User: The target is a bacterial DUF6306 domain-containing protein, and the binder is an antibody Fv, a heavy chain variable domain (HC) paired with a light one (LC). Residues are numbered sequentially along each chain.

Target: MIRMSDENVARLNELLMAERAGVEVGAALKKNVPKGFFRNHLTKIEADEAVSCAVLERGVRALGGVPVAGQNDFAEKVMALPTLVERLDLLARGQAWVVKRIDVLLAEPLAEETMSELQEMRKEHVENIDWCNEQVAELRAEG

Starting design, HC then LC: VH: QVQLVQSGAEVKKPGASVKVSCKASGYTFTNQNIVWVRQAPGQGLEWMGDLDPEEGEKFYSENFKGRVTMTRDTSTSTVYMELSSLRSEDTAVYYCARLPFSMPGFDHWGQGTLVTVSS VL: DIQMTQSPSSLSASVGDRVTITCQASQDIDKKLSWYQQKPGKAPKLLIYYADDLHDGVPSRFSGSGSGQDYTLTISSLQPEDFATYYCLQVDDDAETFGQGTKLEIK

The predicted pose of the binder on its target:
């Protein structure tokens, strides 16, 4: 029998593996980007994804679960794309996938602190999606 | 068309300062770094520094730190490089160039500004 | 600071020759290297970025290779307009460093 808390542990752990992959993507993308505001924002994305990992680990433990190890294959998929434009576009879509899952969790009876942290995590993801989409548009306009 | 158009040639005496302008067009000015590179007569290229026009952050070469100031005016899409305490060794062509965030290369260059320092 | 050592300092070659120019970095620069061509009285022109990516509008006879500390620019069949000075450039977090240049002259 699956309890509702076991289902929410699985949801949080799924996001945890995705966010760990997101940290790797942020680090990998900025490696070949010159210093300046663009690289600074990739550093922000990497840091936001790392904070999200901590949020998700706390959320899993608050439900009595155990944080899983490892990451999903998102970083491999992003870095297999040949251009920065394609990589940023896929990163934005991955962050949108996370926002949808956060919205599912925000409808669940989670601890008040977990709910508050997920709301902040959601806000950061939306900001970073908007930024990625703006940069994709700029890069495409330059040709 | 991406263009970088620099101010005209200058003749200065030792100890003076020079301020060279670089006006950018054909792209979103605040999205790409502007770099300054100089070339003394018969010599190679020497990096002087970078400016991030979005945040105004500056990265100066140690060879020029204390004598170089880089500024920008986002309303006119213009970057300025000021070199103070000029010496005869500062006689050179001064270039601005664009360093895009998408690649590590100076993809567009200004036409150059000759600065001559002589007594 | 990263040091860039470019070889040779000068080179004489004939139209149609294959030419190679090398740059060695004092540390691994992970292909953060670009190549420039400069003709007298002109600004430099970008040829290659990311060590081996050809910039738009550059003829395919130009190619780049290398990794780690060692990088090469190759011109497969020299043309009259290729006689110029060539520079490598590395870009890191804090500084950019040019090689000292290679003057390519007609034989």
């Amino acid at each position: 029998m699956i309890r509702m808390s076991d289902e929410n542990v699985a949801r949080l752990n799924e996001l945890l593996m995705a966010e760990r992959a997101g940290v790797e993507v942020g680090a990998a993308l900025k490696k070949n980007v010159p210093k300046g505001f663009f690289r600074n924002h990739l550093t922000k994305i990497e840091a936001d994804e790392a904070v999200s990992c901590a949020v998700l680990e706390r959320g899993v433990r608050a439900l009595g679960g155990v944080p899983v190890a490892g990451q999903n294959d998102f970083a491999e998929k992003v870095m297999a794309l040949p251009t920065l434009v394609e990589r940023l576009d896929l990163l934005a879509r991955g962050q949108a996938w996370v926002v949808k899952r956060i919205d599912v969790l925000l409808a669940e009876p989670l601890a008040e602190e977990t709910m508050s942290e997920l709301q902040e995590m959601r806000k950061e993801h939306v900001e970073n999606i908007d930024w990625c989409n703006e940069q994709v548009a700029e890069l495409r306009a330059e040709g | 068309q991406v263009q970088l158009v620099q101010s005209g040639a200058e003749v200065k005496k030792p100890g003076a300062s020079v301020k060279v302008s670089c006006k950018a067009s054909g792209y979103t000015f605040t999205n790409q770094n502007i770099v300054w590179v100089r070339q003394a007569p018969g010599q190679g290229l020497e990096w002087m520094g970078d400016l991030d026009p979005e945040e105004g952050e500056k990265f100066y070469s140690e060879n020029f730190k204390g004598r170089v100031t880089m500024t920008r005016d986002t309303s006119t899409s213009t970057v300025y490089m000021e070199l103070s305490s000029l010496r005869s060794e500062d006689t050179a062509v001064y270039y601005c160039a664009r360093l895009p965030f998408s690649m590590p290369g100076f993809d567009h260059w200004g036409q150059g500004t000759l600065v001559t320092v002589s007594s | 600071d990263i040091q860039m050592t470019q070889s040779p300092s000068s080179l004489s070659a004939s139209v149609g020759d294959r030419v190679t120019i090398t740059c060695q970095a004092s540390q691994d620069i992970d292909k953060k290297l670009s190549w420039y061509q400069q003709k007298p009285g002109k600004a430099p022109k970008l040829l290659i970025y990311y060590a081996d990516d050809l910039h738009d509008g550059v003829p395919s006879r130009f190619s780049g290779s290398g990794s780690g500390q060692d990088y090469t620019l190759t011109i497969s069949s020299l043309q009259p307009e290729d006689f110029a000075t060539y520079y490598c450039l590395q870009v890191d977090d804090d500084a950019e460093t040019f090689g000292q240049g290679t003057k390519l002259e007609i034989k």

How does this starting design sit on the target?

Model: Every structure and every outcome here is computed; no binding has been measured. In the model, the Fv covers the target's stretch K31 to N40, plus E138, L139 and E142 near the far end of the chain. This surface mixes exposed F37 and F38 with basic K31, K35 and R39 and acidic E138 and E142. On the HC, T28 and N31 hydrogen-bond to E138 and Q32 to E142, while D52, E54 and E55 lie against F37. F101, in CDR-H3, rests on F37, F38 and L139. On the LC, D30, D93 and E96 form salt bridges with K31, R39 and K35. This is the first baseline.

User: Take F101 in CDR-H3 of the HC. What does the edit F101V do?

Model: The design is far superior by the score and becomes the baseline. The phenylalanine touches the target's F37, F38 and L139; the valine keeps only F38. Salt bridges to K35 from HC D50 and LC E96 also disappear, so the contact list alone doesn't explain the gain. A plausible inference is that a smaller side chain fits better here.

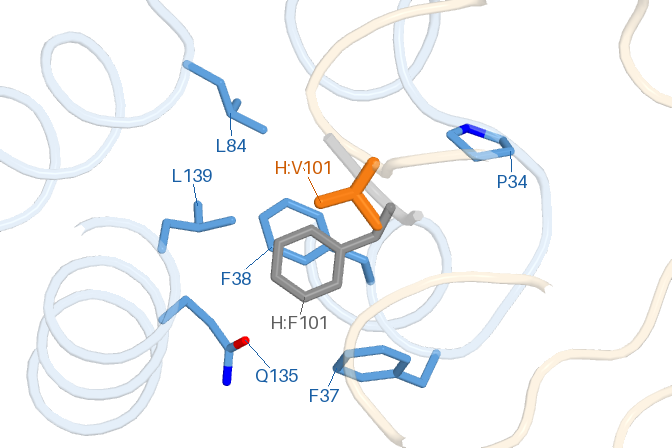
HC F101V near target residues F37, F38 and L139, with the old side chain in gray, the new one in orange and the target's residues in blue. In every panel, a dashed line is a polar contact in that particular model; the description keeps to bonds found in a majority of the models.

User: Further along the same loop, what about HC P104M?

Model: This one is superior by the score, and M104 is carried forward. P104 has no lasting contact with the target, whereas M104 lies against N32, V33 and P34. The likely reason is that a long, greasy side chain can cover a patch the proline leaves open. HC R98 also gains a salt bridge with the target's E142.

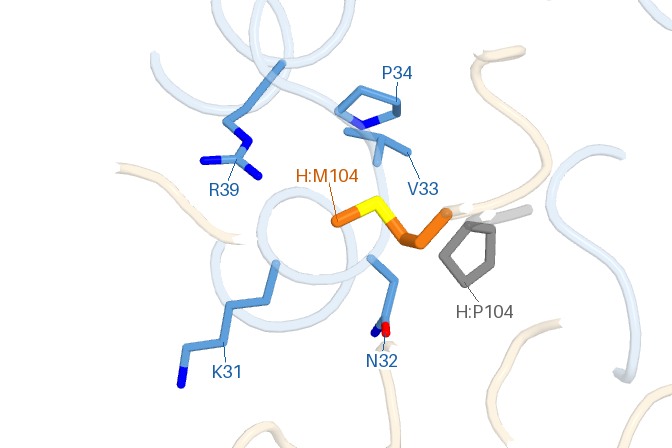
HC P104M beside target residues N32, V33 and P34.

User: Now the light chain. What happens with D93W in CDR-L3?

Model: By the score the design is inferior, so the baseline stays. D93 forms a salt bridge with the target's R39, and its backbone hydrogen-bonds to K35. W93 instead stacks against K30 and R39. Tryptophan carries no charge, so it probably makes a poorer partner for this basic patch than aspartate does.

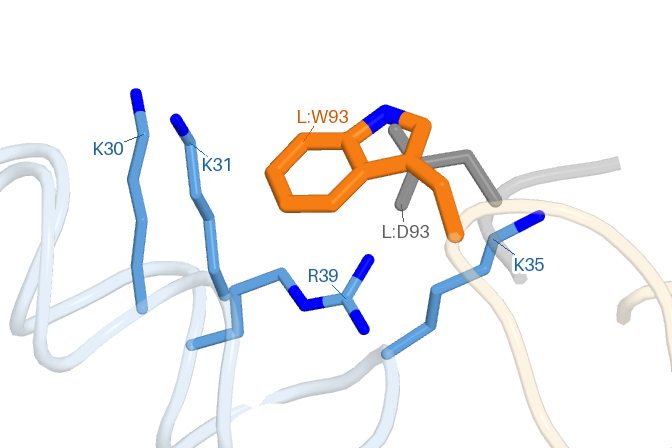
LC D93W with target residues K30, K35 and R39.

User: HC E54 is in CDR-H2. Does E54K, a full reversal of charge, matter?

Model: Hardly: the design is about level with the baseline by the score, and it isn't adopted. Both E54 and K54 lie against the target's F37. Since the contact is with a ring rather than a charged group, the sign of the charge may count for little here.

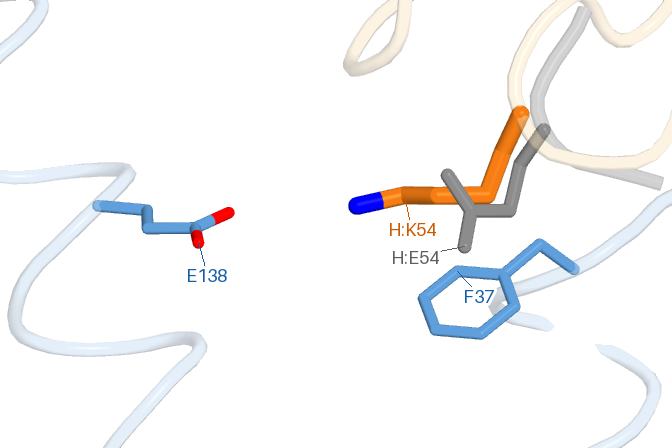
HC E54K next to target residues F37 and E138.

User: Back to position 101, now a valine. How does HC V101Y fare?

Model: It is inferior by the score, and V101 stays. In the current baseline V101 touches the target's F38 and L84; Y101 keeps F38 but loses L84. HC E57 also gives up a hydrogen bond to N40. As with the original phenylalanine, a large ring appears to suit this spot less well than valine.

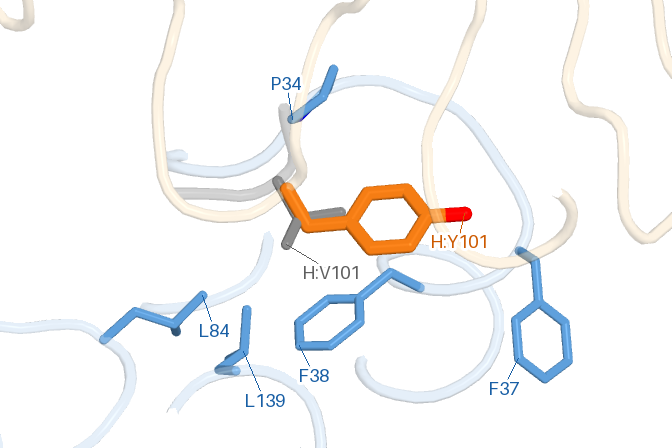
HC V101Y among target residues F38, L84 and L139.

User: What about two HC edits together, E55R/V101F, one in CDR-H2 and one in CDR-H3?

Model: The pair is far inferior by the score, and the baseline is unchanged. Beforehand, E55 packs against the target's F37 and hydrogen-bonds to N40, while V101 touches F38 and L84. With both edits the model settles on no reliable placement, so there are no new contacts to interpret. V101F restores the starting residue, already the weaker choice in the first comparison, but how much of the drop belongs to E55R can't be told.

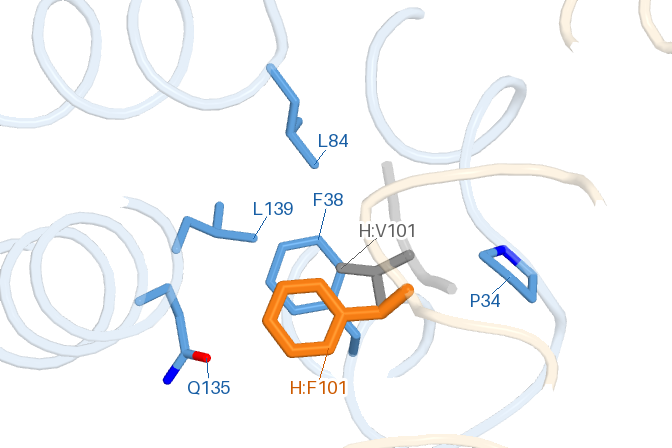
HC V101F with target residues F38, L84 and L139.

User: And another HC pair, Q32H/G56D, in CDR-H1 and CDR-H2?

Model: This design is superior by the score and becomes the baseline. Q32 hydrogen-bonds to the target's E142; H32 keeps that bond and also packs against the same residue. Position 56 has no lasting contact either before or after. The histidine's ring may add useful surface, but the edits come together, so neither can claim the gain. R98 loses its salt bridge with E142, while N31 picks up a hydrogen bond there.

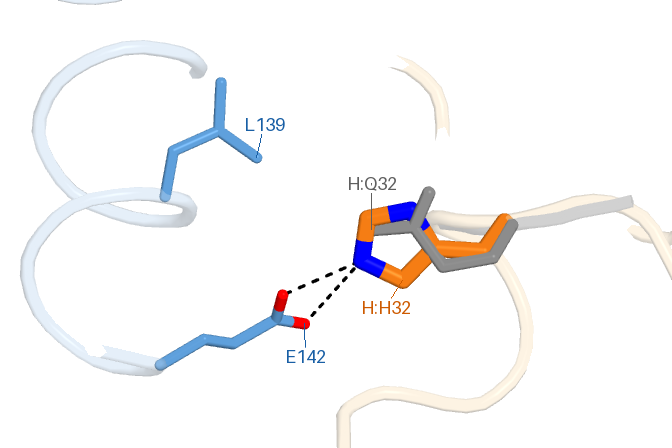
HC Q32H beside target residues L139 and E142.

User: What does the HC pair E55L/M103Q do?

Model: It is far inferior by the score, and the baseline holds. E55 packs on the target's F37 and hydrogen-bonds to N40; L55 keeps the packing but can't form that bond. M103 only grazes P34, and Q103 reaches nothing. Nearby, D52 loses its packing on G36 and F37. The lost polar contact at N40 is a likely factor, though the pair alone doesn't separate the two edits.

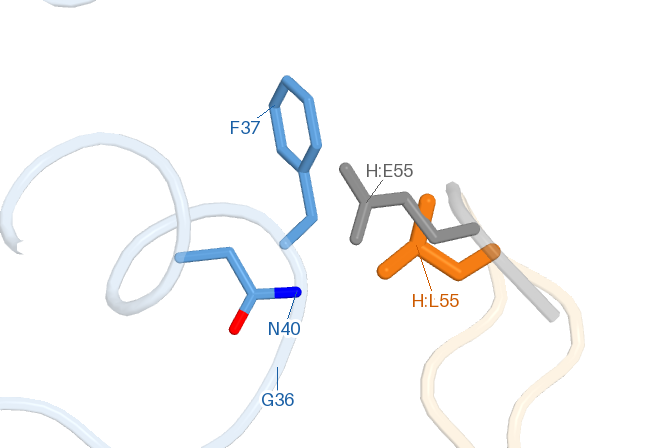
HC E55L with target residues G36, F37 and N40.

User: Next, one edit on each chain: HC Y27D in CDR-H1 with LC D94Y in CDR-L3?

Model: By the score this is far inferior, so neither edit is kept. Y27 brushes the target's E142 and D94 brushes K35; their replacements hold no steady contact. The hydrogen bonds from N31 and H32 to E142 vanish too. Putting an acid near acidic E142 may be unfavorable, but the share of each edit is unknown.

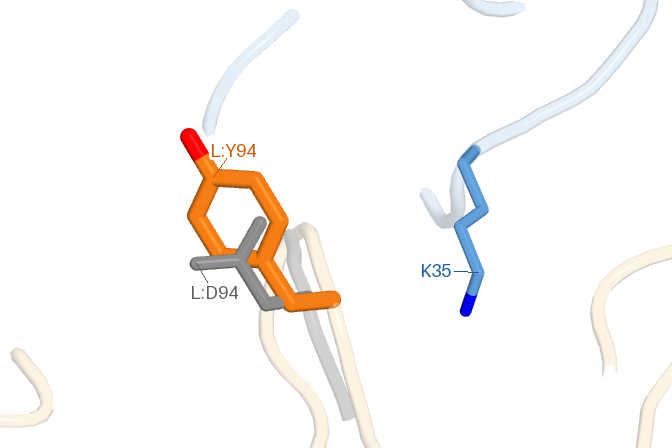
LC D94Y near target residue K35.

User: How does HC E55L do by itself?

Model: Inferior by the score, and E55 remains. The leucine still packs on the target's F37, but the hydrogen bond to N40 goes, as do E57's bond to N40 and D52's packing on F37. Greasy contact with F37 seems not to make up for the lost polar ones. So E55L is predicted to be unfavorable even without M103Q.

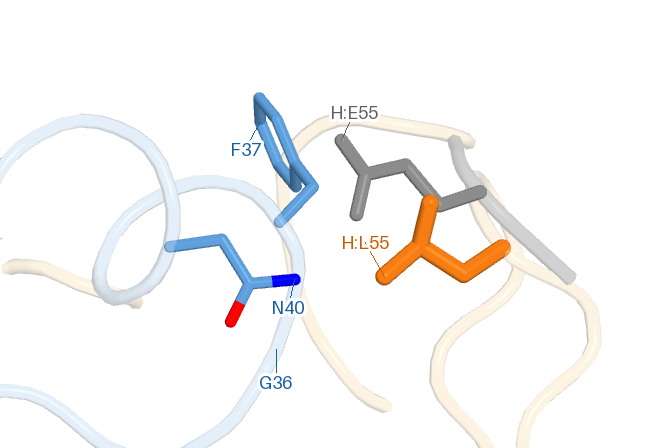
HC E55L, made alone, against target residues G36, F37 and N40.

User: Two positions along in CDR-H2, what about HC E57N?

Model: The score puts it about level with the baseline, which stays as it is. E57 hydrogen-bonds to the target's N40, while N57 merely skims G36, F37 and N40. That bond therefore looks dispensable in the prediction, perhaps because E55 also serves N40.

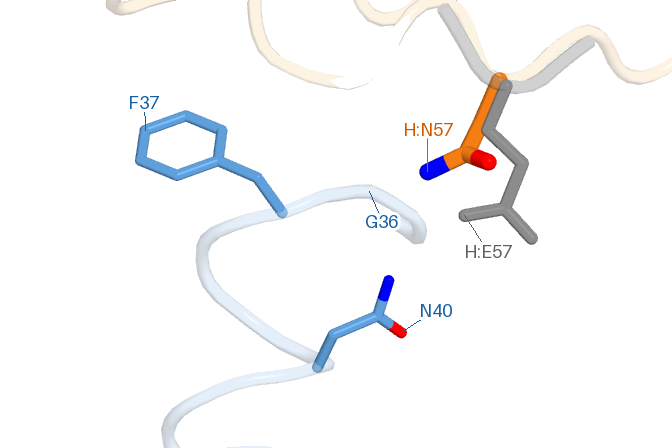
HC E57N close to target residues G36, F37 and N40.

User: D52 lies in the same loop. What does HC D52W do?

Model: It is far inferior by the score, and D52 is retained. The aspartate packs on the target's G36 and F37, and its side chain hydrogen-bonds to the backbone of F37. W52 keeps only packing on F37, and E55 loses its bond to N40. A bulky, uncharged ring probably can't stand in for a small acid here.

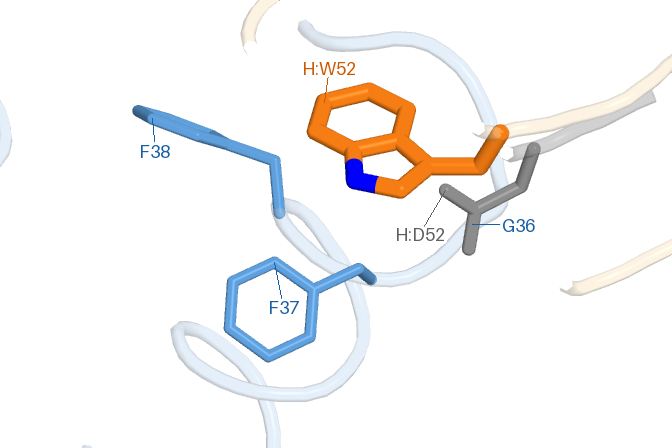
HC D52W with target residues G36, F37 and F38.

User: In CDR-H3, how about HC P100L?

Model: The design is inferior by the score, so P100 stays. The proline grazes the target's P34; the leucine grazes E142 instead, and a greasy side chain is a doubtful match for an acid. HC D50 and LC E96 both gain salt bridges with K35, yet the prediction still falls.

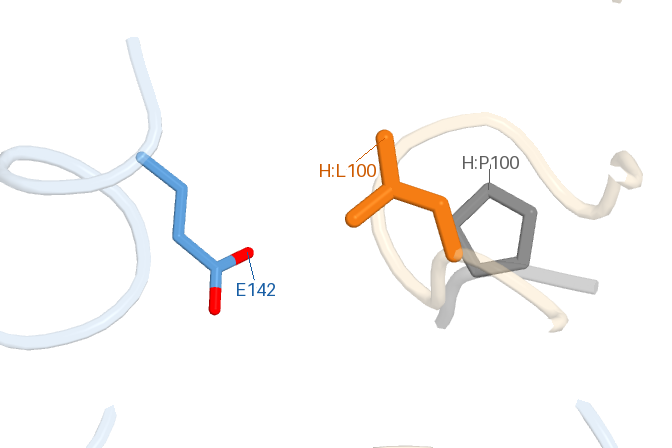
HC P100L beside target residue E142.

User: What if two HC positions go back to their starting residues, H32Q/M104P?

Model: That is inferior by the score, and the baseline keeps H32 and M104. Q32 still hydrogen-bonds to the target's E142 but no longer packs on it, and P104 gives up the contacts with N32, V33 and P34. Less buried surface is a reasonable explanation. It agrees with the earlier gain from P104M alone, but doesn't show what H32 contributes.

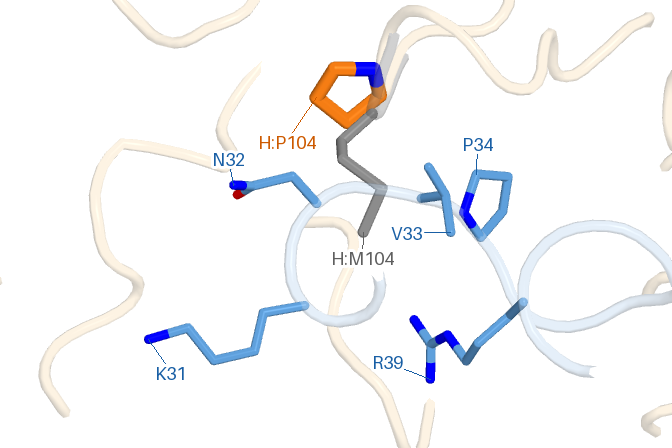
HC M104P with target residues N32, V33 and P34.

User: Position 27 again, with the opposite charge: HC Y27K?

Model: Inferior by the score; Y27 stays. On paper the lysine does more, packing on the target's E142 and hydrogen-bonding to the backbone of A141, where the tyrosine only brushes E142. Salt bridges to K35 appear as well. Against that, N31 loses its bond to E142 and H32 its packing there. The contacts don't clearly settle why the score drops.

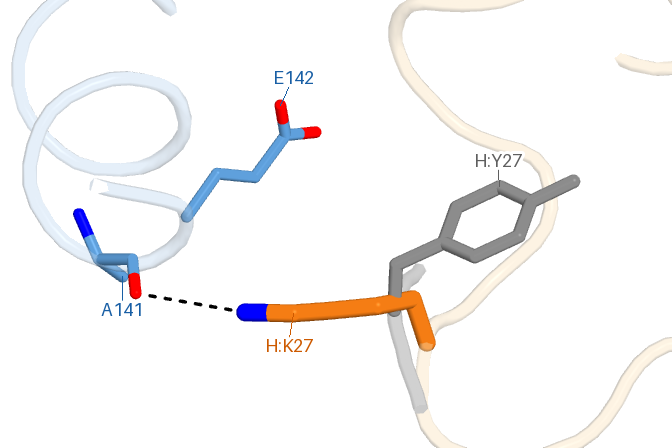
HC Y27K near target residues A141 and E142.

User: And HC E55Y?

Model: By the score it is far inferior, and the baseline is unchanged. Y55 packs on the target's F37 and N40, but the hydrogen bonds to N40 from positions 55 and 57 are both gone. As with leucine, surface contact seems a poor substitute for the acid's polar one.

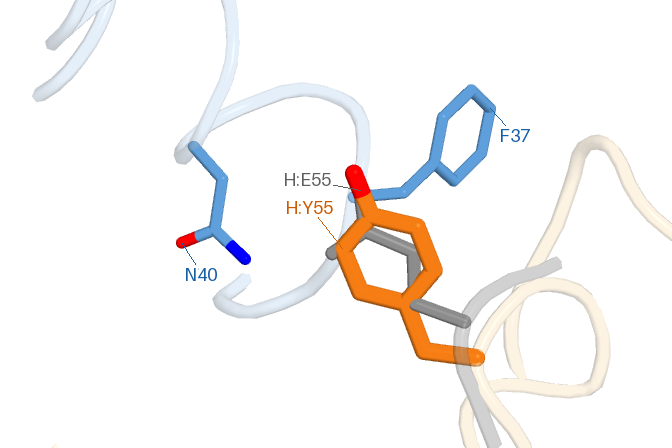
HC E55Y against target residues F37 and N40.

User: Which design is best overall, then?

Model: The baseline that carries F101V, P104M and Q32H/G56D, all on the HC. It is far superior to the starting design by the score, and its modelled interface is confident, though real binding remains unknown.

Final design, HC then LC: VH: QVQLVQSGAEVKKPGASVKVSCKASGYTFTNHNIVWVRQAPGQGLEWMGDLDPEEDEKFYSENFKGRVTMTRDTSTSTVYMELSSLRSEDTAVYYCARLPVSMMGFDHWGQGTLVTVSS VL: DIQMTQSPSSLSASVGDRVTITCQASQDIDKKLSWYQQKPGKAPKLLIYYADDLHDGVPSRFSGSGSGQDYTLTISSLQPEDFATYYCLQVDDDAETFGQGTKLEIK

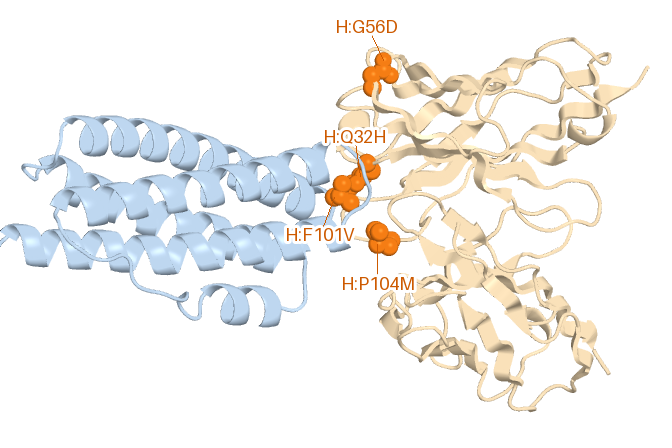
The whole final complex, with the target in pale blue, the binder in pale orange and the side chains that differ from the start as orange spheres.

User: What does this target want from a binder?

Model: The predictions favor an acidic CDR-H2 over the target's G36, F37 and N40. D52 should stay a small acid, and E55 should stay glutamate: leucine and tyrosine each score lower there, and arginine does so in a pair. E54 and E57 tolerate the one change tried at each.

In CDR-H3, position 101 favors compact valine over phenylalanine or tyrosine beside F38, and position 104 favors long, greasy methionine over N32, V33 and P34. P100 is better kept than turned into leucine.

Near E142, histidine at HC 32 is promising but always tested with another edit. Y27 is better left alone: lysine scores lower, as does aspartate in a pair. On the LC, D93 suits basic R39 better than tryptophan does.

The predictions advise against large rings at 52, 55 and 101, and against trading E55's polar contact for grease. Nor should contacts simply be counted: extra salt bridges to K35 accompany several designs that score no better.